An antibody Fv against a bacterial cupin domain

The binder covers a surface of strands and loops on a bacterial Cupin 2 conserved barrel domain-containing protein, where acidic, polar and nonpolar side chains lie close together. Every structure and every effect on binding described here comes from computation, not experiment.

Target sequence: MEDFKITRVYADQNGDSRFAEVSKPLRHAGDIGFLSEPEQVETISFRKVVPGYDYDFHTAPARQYIILLDGEIEIETSLGEKKQFKAGEILLMEDTTGKGHKTRNLLPQVRHSIFVTLKD

Starting design: VH: QVQLVQSGAEVKKPGASVKVSCKASGYTLTYIIINWVRQAPGQGLEWMGWIELEEGETNYAQKVQGRVTMTADTSTSTAYMDLRSLRSDDTAVYYCARESFNEDWPGSLGMKVWGQGTTVTVSS VL: DIVMTQTPLSLSVTPGQPASISCKSSQSVRNEYRVTMMYWYLQKPGQPPQLLIYEVSNRASGVPDRFSGSGSGTDFTLKISRVEAEDVGIYYCMQNLEGLATFGQGTKVEIK

The two are predicted to dock like this:
Amino acid sequence: MEDFKITRVYADQNGDSRFAEVSKPLRHAGDIGFLSEPEQVETISFRKVVPGYDYDFHTAPARQYIILLDGEIEIETSLGEKKQFKAGEILLMEDTTGKGHKTRNLLPQVRHSIFVTLKD
Amino acid sequence: QVQLVQSGAEVKKPGASVKVSCKASGYTLTYIIINWVRQAPGQGLEWMGWIELEEGETNYAQKVQGRVTMTADTSTSTAYMDLRSLRSDDTAVYYCARESFNEDWPGSLGMKVWGQGTTVTVSS
Amino acid sequence: DIVMTQTPLSLSVTPGQPASISCKSSQSVRNEYRVTMMYWYLQKPGQPPQLLIYEVSNRASGVPDRFSGSGSGTDFTLKISRVEAEDVGIYYCMQNLEGLATFGQGTKVEIK
């Protein structure tokens, strides 16, 4: 059994944001390969993000996946831990309360991403 | 760091026009939204509108719709607010303020950077 | 237009004591992406306004942790846990739904 691994950002009981790893088990699905369990979603949005924005801490407005199509970002937790993410990586943002996280563009270029808001 | 420097004080008569400038220093990117906010003597803050510097898109408060034009010069990173048909109740300090955007979600981090203000006095 | 109503309009506080300011919107200020477009500004005497709180509860960079914002629906609150002399000024709430901003009337905070 293989896993599809996703970095998760969540709020702890003290309101601090933290990184965690979420594994999506991949089950054999005949000729189409290996699939995770389906998930219910509310919306999908397609984003163009321009360089040079100021950034600051913010919470996620809802539980959602962020799919990076290009570019490179850094996420900083409220405790100062930093991780970098590149094209093809997926984040699960679940810090809907607390102090939030900070996101910074690492490249001076327009980047594109997909936001998928989950059903609760 | 981005700073906003506004043009100097103006004294005008009723019926005239005024054009206030707001120059951004530091970054000169065209993906900036500049808000204009005024404050009459002893009164609260009143939002007038914003301009997006790259595409020139504008949005104006209903109270000043038809009398205000907001423009930008991307080569100088300068925003302009032109208010026409001035009345005595247009006497105010006029601020420009840069709106910052949420990197992750369609939202706003608010107006983080403010100009020093431009006093416009409208009197007979 | 969305009306933002602040209470009280004036507040006299003993140094070191807490202060609380209410702001009510005439309708929801939550956008279609579930972001609540609610902000707090402070205008100190003789200065331009400065951002304190964005999107209900997030402190802007450099804002002391004695400032906190909260709220849901149409009811929002700014709290100062211990008022200091430098906190004197006029506090404004603001909504920015669909890029059409409106300010509350302002709350003047003084030290007694």
């Amino acid at each position: 059994m293989e896993d599809f691994k996703i970095t998760r950002v969540y709020a702890d009981q003290n309101g601090d944001s933290r990184f965690a790893e979420v594994s999506k088990p991949l089950r054999h699905a005949g000729d189409i390969g290996f699939l995770s369990e389906p998930e219910q979603v509310e919306t999908i949005s397609f984003r163009k993000v321009v360089p040079g924005y100021d950034y600051d801490f913010h919470t996620a407005p809802a539980r959602q996946y962020i799919i990076l199509l290009d570019g490179e970002i850094e996420i900083e937790t409220s405790l100062g831990e930093k991780k970098q993410f590149k094209a093809g990586e997926i984040l699960l943002m679940e810090d809907t309360t607390g102090k939030g996280h900070k996101t910074r563009n690492l490249l001076p270029q327009v980047r594109h991403s997909i936001f998928v808001t989950l059903k609760d | 760091q981005v700073q906003l420097v506004q043009s100097g004080a103006e004294v005008k008569k009723p019926g005239a026009s005024v054009k206030v400038s707001c120059k951004a220093s530091g970054y000169t990117l065209t993906y900036i939204i500049i808000n204009w906010v005024r404050q009459a003597p002893g009164q609260g803050l009143e939002w007038m509108g914003w301009i997006e510097l790259e595409e020139g898109e504008t949005n104006y408060a209903q109270k000043v719709q038809g009398r205000v034009t907001m423009t930008a010069d991307t080569s100088t990173s300068t925003a302009y607010m032109d208010l026409r048909s001035l009345r005595s109740d247009d006497t105010a300090v006029y601020y420009c303020a840069r709106e910052s955007f949420n990197e992750d979600w369609p939202g706003s981090l608010g107006m983080k950077v403010w100009g020093q203000g431009t006093t416009v006095t409208v009197s007979s | 237009d969305i009306v933002m109503t602040q209470t009280p309009l004036s507040l006299s506080v003993t140094p070191g004591q807490p202060a609380s300011i209410s702001c009510k919107s005439s309708q929801s200020v939550r956008n279609e992406y579930r972001v609540t477009m609610m902000y707090w500004y402070l205008q100190k005497p003789g200065q331009p306004p400065q951002l304190l709180i964005y999107e209900v509860s997030n402190r802007a960079s450099g804002v002391p942790d004695r400032f906190s914002g909260s709220g849901s629906g149409t009811d929002f609150t700014l709290k100062i846990s211990r008022v200091e002399a430098e906190d004197v000024g006029i506090y404004y709430c603001m909504q920015n739904l669909e890029g059409l901003a409106t300010f509350g009337q302002g709350t003047k905070v003084e030290i007694k």

Binder residues are marked heavy or light, and all others belong to the target. Numbering runs sequentially along each chain. Each step modifies the running best, initially the starting design, and is compared with it.

Step 1. Heavy Y31, in CDR-H1, rests on target V50. In CDR-H3, heavy E103 hydrogen-bonds to N105, while heavy W105 lies against H58, A60, P61, Q64, M93, H101 and F115. Light M37, in CDR-L1, has no lasting target contact. Are heavy Y31A, E103Q and W105L, together with light M37P, harmful or helpful to the complex?

Prediction: Very helpful, and this becomes the running best. Heavy A31 still touches V50, and light P37 stays off the target. Heavy Q103 keeps the N105 bond and adds hydrogen bonds to the G52 backbone and, through its own backbone, to R111. Heavy L105 nestles among A60, P61, Q64, I66 and M93, taking over from heavy D104 as a backbone partner of R47. Heavy P106 now meets F115. The loop may be better seated, but no single replacement can claim the gain.

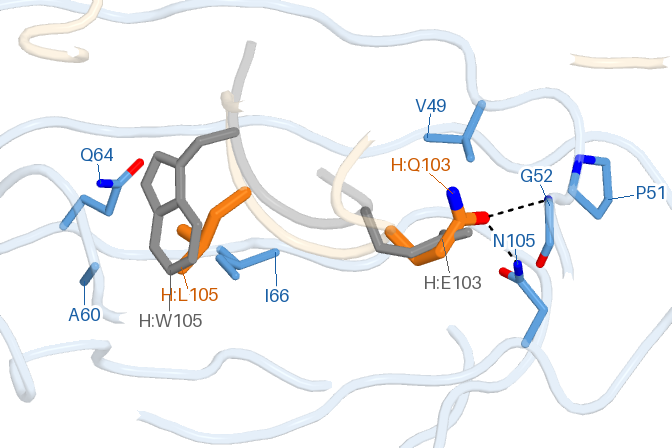
Heavy W105L and E103Q near target G52, A60, Q64, I66 and N105, with old side chains gray, new ones orange and target residues blue. The close-ups each come from a single predicted structure, whose polar contacts are dashed; the text counts only contacts that most of the models share.

Step 2. Heavy Q103 bonds to target G52, N105 and R111. Does heavy Q103Y sacrifice binding strength?

Prediction: Yes, strength is sacrificed, so glutamine stays. The tyrosine touches more of the target, including V49, Y55 and T103, and bonds to the backbone of G52, Y53 and D54. It loses the hydrogen bond to N105, however, suggesting that a well-matched amide is worth more here than broad contact.

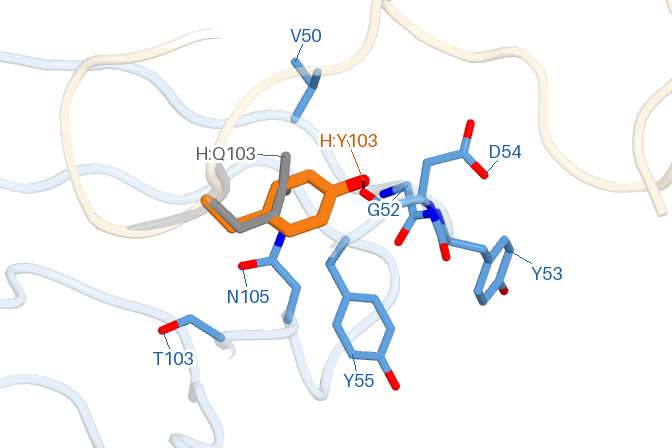
Heavy Q103Y beside target G52, Y53, D54, Y55 and N105.

Step 3. Heavy K112, in CDR-H3, forms salt bridges with target D54 and D56. Would the binder bind better or worse after heavy K112H?

Prediction: Neither, it should be similar, and lysine is retained. Histidine leans on D54 and hydrogen-bonds to it, while heavy E55 gains a salt bridge with K48. These contacts may offset the lost ones.

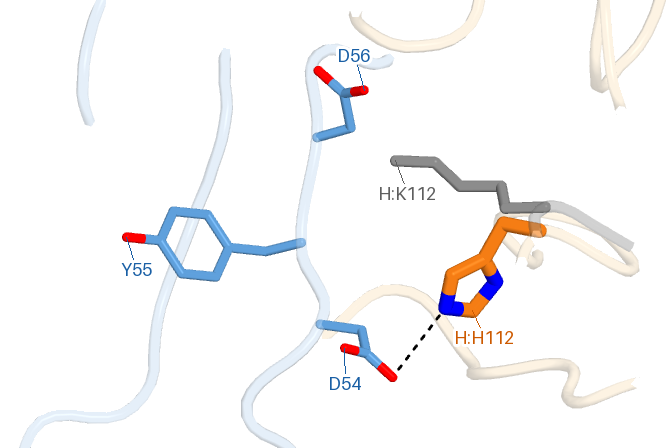
Heavy K112H with target D54, Y55 and D56.

Step 4. Heavy F101, in CDR-H3, only grazes target R47 and D54. Is heavy F101Y harmful or helpful?

Prediction: Neither; roughly neutral, leaving the running best unchanged. Tyrosine makes equally faint contact, so its hydroxyl seems to find no useful partner. The bridge from heavy E55 to K48 appears again, without evident benefit.

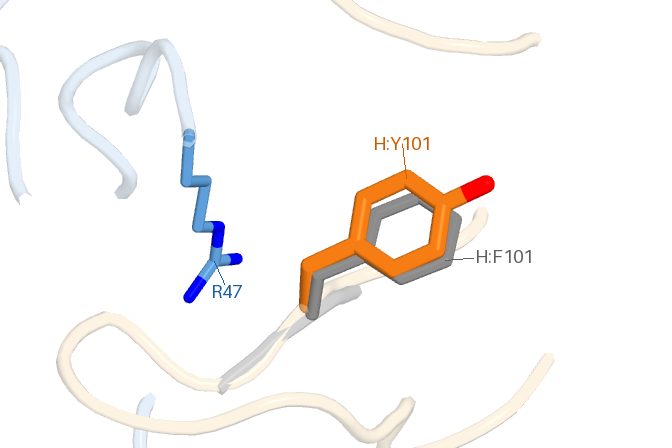
Heavy F101Y near target R47.

Step 5. Heavy L105 sits among target A60, P61, Q64, I66 and M93, with its backbone bonded to R47. Does heavy L105H cost binding strength?

Prediction: Yes, a great deal, and leucine stays. The binder can no longer be placed reliably on the target. A polar imidazole is probably a poor match for this largely nonpolar pocket, which has accommodated both leucine and tryptophan.

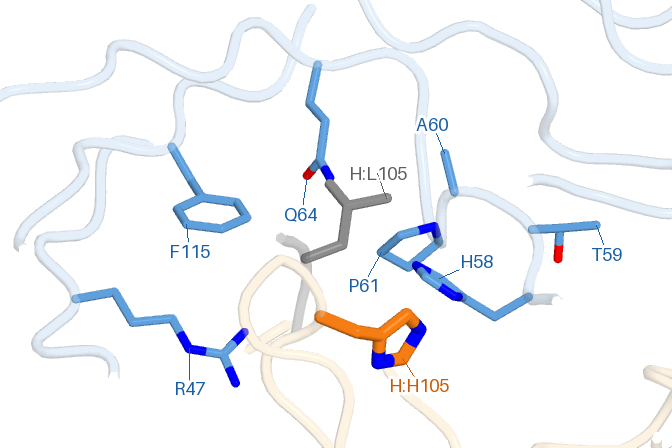
Heavy L105H with target R47, A60, P61, Q64 and F115.

Step 6. Heavy N102, in CDR-H3, lies against target H58 and bonds to R47 through its backbone. Would binding be better or worse after heavy N102Y?

Prediction: Better, making this the new running best. Tyrosine has the same partners, so the contacts alone do not explain the gain. An aromatic ring may simply cover H58 more effectively than a small amide.

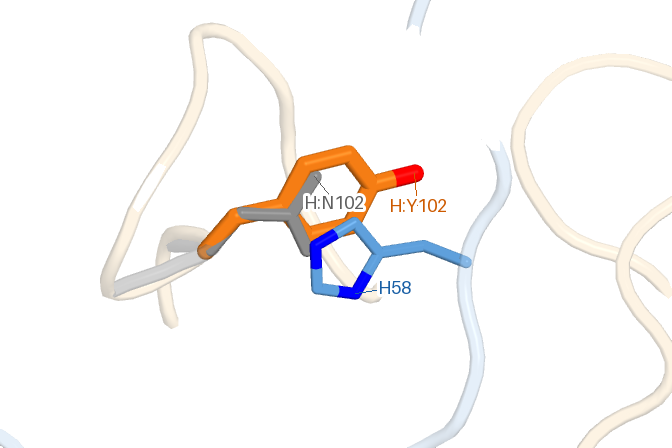
Heavy N102Y next to target H58.

Step 7. Heavy P106, in CDR-H3, presses against target F115. Is heavy P106F harmful or helpful to the complex?

Prediction: Very harmful, so proline remains. No dependable binding arrangement emerges. Phenylalanine could be too bulky for the space, and removing proline could also loosen the loop that positions heavy L105.

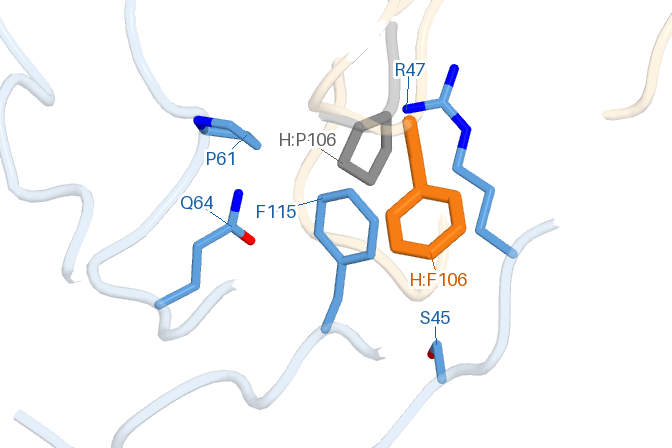
Heavy P106F among target S45, R47, P61, Q64 and F115.

Step 8. Heavy Q103 still links target G52, N105 and R111. Does heavy Q103E, which restores the starting residue, sacrifice strength?

Prediction: Yes, severely, and glutamine is kept. The model finds no convincing placement for the binder. Glutamate has a similar shape, but it carries a charge and cannot donate a side-chain hydrogen bond to a backbone carbonyl such as that of G52. It did reach N105 in the starting design, so its cost may depend on the surrounding replacements. The reversal suggests that glutamine contributed to the gain in step 1.

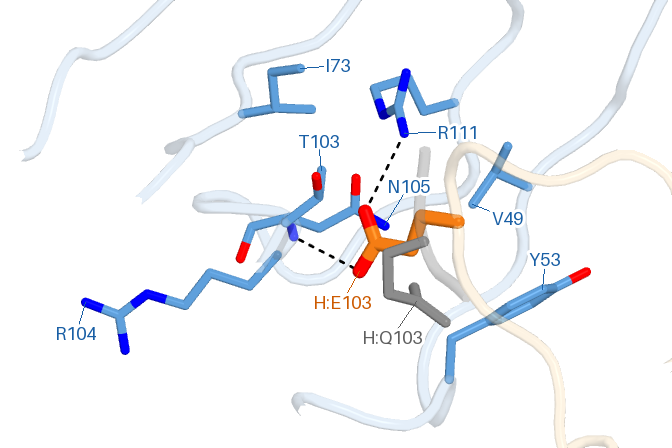
Heavy Q103E near target V49, T103, N105 and R111.

Step 9. Light R34, in CDR-L1, forms salt bridges with target E42 and D120, touches A62 and T117, and bonds to the L118 backbone. Would the binder bind better or worse after light R34W?

Prediction: Neither, it should be about the same, and arginine stays. Tryptophan spreads across E42, P61, A62 and T117. Its broad ring apparently compensates for the lost polar contacts.

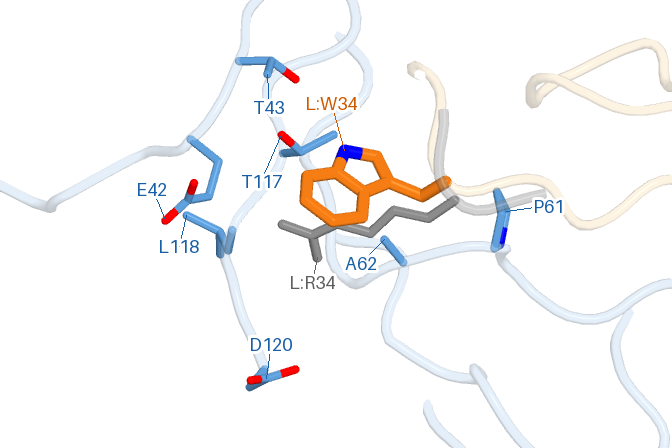
Light R34W with target E42, P61, A62, T117 and D120.

Step 10. Heavy Y102 rests on target H58, its backbone bonded to R47. Is heavy Y102H harmful or helpful?

Prediction: Neither; roughly neutral, so tyrosine is carried forward. Histidine preserves both contacts, although light R34 and light N58 lose their bonds to the L118 and T59 backbones. Either ring seems to serve against H58.

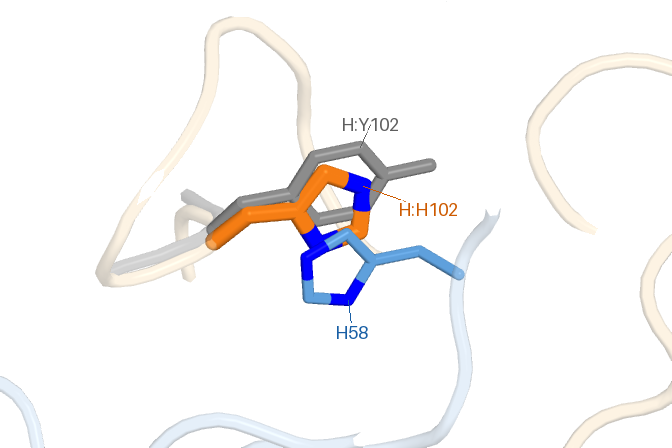
Heavy Y102H next to target H58.

Step 11. Heavy Y102 contacts target R47 and H58, and heavy Q103 contacts G52, N105 and R111. Light R30, in CDR-L1, just brushes P61, while light Y54, in the framework, lies on F57 and bonds to its backbone. Do heavy Y102H and Q103F, combined with light R30Y and Y54L, sacrifice strength?

Prediction: Yes, heavily, and none is adopted. The binding arrangement becomes uncertain. Heavy Y102H was neutral alone, so suspicion falls on the others, particularly the loss of hydrogen-bonding side chains at heavy 103 and light 54. Their individual effects cannot be separated.

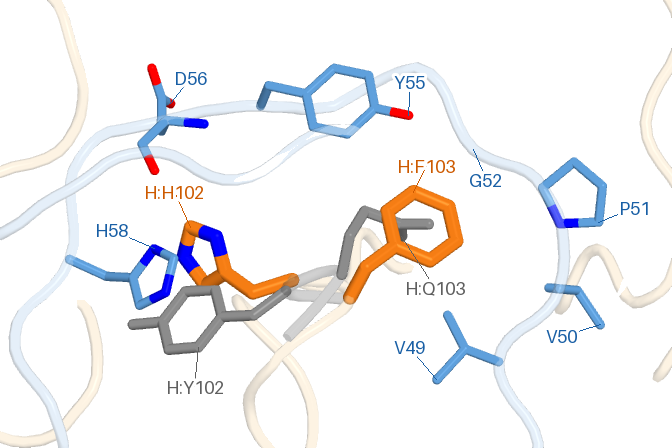
Heavy Q103F and Y102H near target V49, G52, Y55 and H58.

Step 12. Heavy L105 occupies the pocket lined by target A60, P61, Q64, I66 and M93. Would binding be better or worse after heavy L105K?

Prediction: Much worse, and leucine again stays. Lysine touches only H58 and P61, and the binder shifts. Heavy A31 reaches P51 and Q109, while heavy P106 leaves F115 and heavy S100 no longer rests on D54. As with histidine, the pocket seems to resist a polar group, and burying a charge would be especially costly.

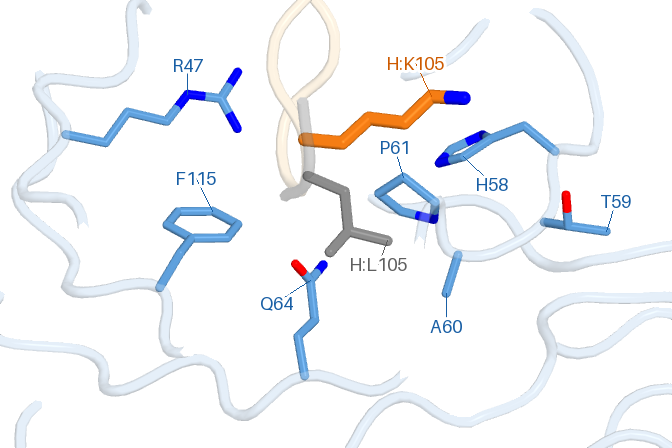
Heavy L105K with target R47, H58, A60, P61 and Q64.

Step 13. Heavy L109, in CDR-H3, lies along target D54, Y55 and D56. Is heavy L109K harmful or helpful to the complex?

Prediction: Very harmful, so it is discarded. Lysine bonds to the D54 backbone and forms a salt bridge with D56, but heavy K112 loses its own bridge to D56. The new charge may merely displace an existing partner while giving up leucine's nonpolar packing.

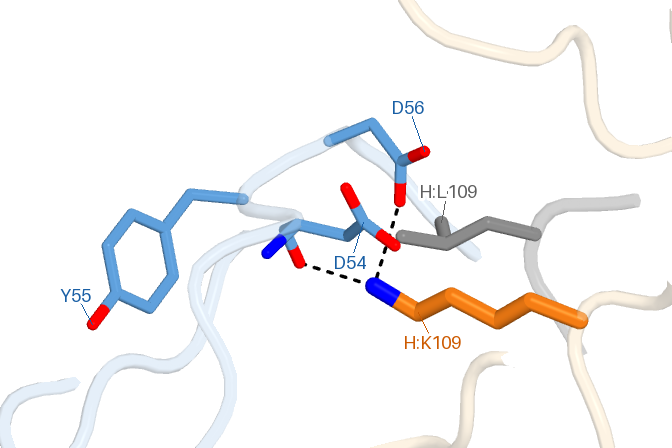
Heavy L109K beside target D54, Y55 and D56.

Step 14. Heavy L109 still covers target D54, Y55 and D56. Does heavy L109F sacrifice binding strength?

Prediction: No, strength improves, and this becomes the running best. Phenylalanine lies against D54 and D56 without touching Y55, and light R34 loses its bond to L118. The contacts offer no clear explanation, though a flat, uncharged ring may fit this loop well while leaving D56 available to heavy K112.

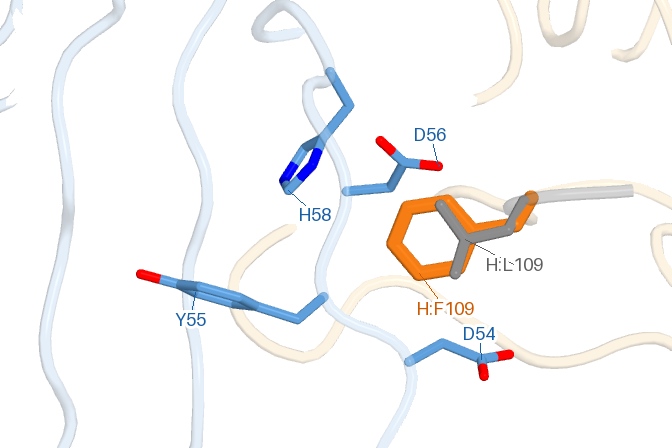
Heavy L109F with target D54, Y55, D56 and H58.

Step 15. Light Y54 hydrogen-bonds to the backbone of target F57. Would the binder bind better or worse after light Y54H?

Prediction: Far worse, so tyrosine stays. Histidine only skims D56, F57 and H58, probably because it is too short to make the bond. The leucine in step 11 could not supply that bond either.

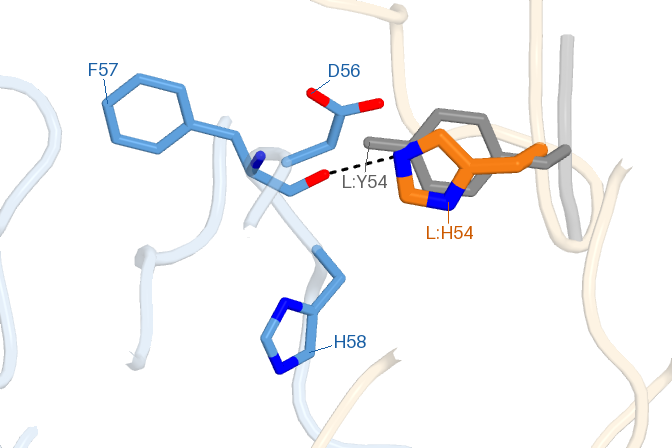
Light Y54H near target D56, F57 and H58.

The best design overall comes from step 14 and carries heavy Y31A, N102Y, E103Q, W105L and L109F, plus light M37P. Its interface is modelled with confidence, and it is predicted to bind far better than the starting design.

Final design: VH: QVQLVQSGAEVKKPGASVKVSCKASGYTLTAIIINWVRQAPGQGLEWMGWIELEEGETNYAQKVQGRVTMTADTSTSTAYMDLRSLRSDDTAVYYCARESFYQDLPGSFGMKVWGQGTTVTVSS VL: DIVMTQTPLSLSVTPGQPASISCKSSQSVRNEYRVTPMYWYLQKPGQPPQLLIYEVSNRASGVPDRFSGSGSGTDFTLKISRVEAEDVGIYYCMQNLEGLATFGQGTKVEIK

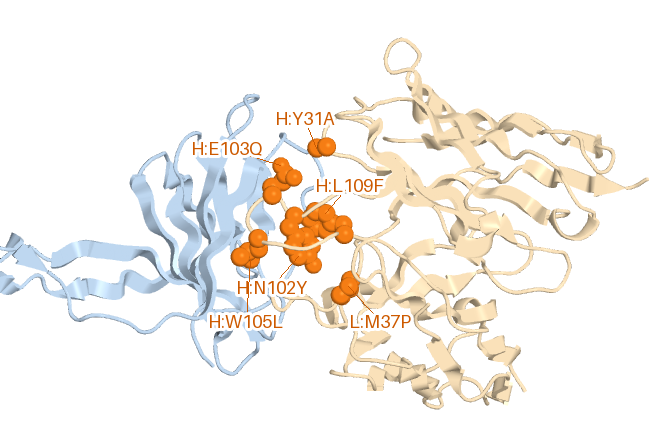
The whole final complex, with the target pale blue, the binder pale orange and side chains that differ from the start as orange spheres.

The predictions favor an interface carried by CDR-H3. They favor leucine at heavy 105 in the pocket around target I66 and M93, proline at heavy 106 against F115, and glutamine at heavy 103 between G52 and N105. Rings suit heavy 102, with tyrosine or histidine against H58, and heavy 109, with phenylalanine over D54 and D56. Light 54 contributes through a tyrosine that reaches the F57 backbone. Heavy 101, heavy 112 and light 34 each tolerate the alternative tried.

The predictions disfavor histidine or lysine at heavy 105, glutamate or tyrosine at heavy 103, phenylalanine at heavy 106 and histidine at light 54. They also disfavor lysine at heavy 109, despite the acidic target residues beside it.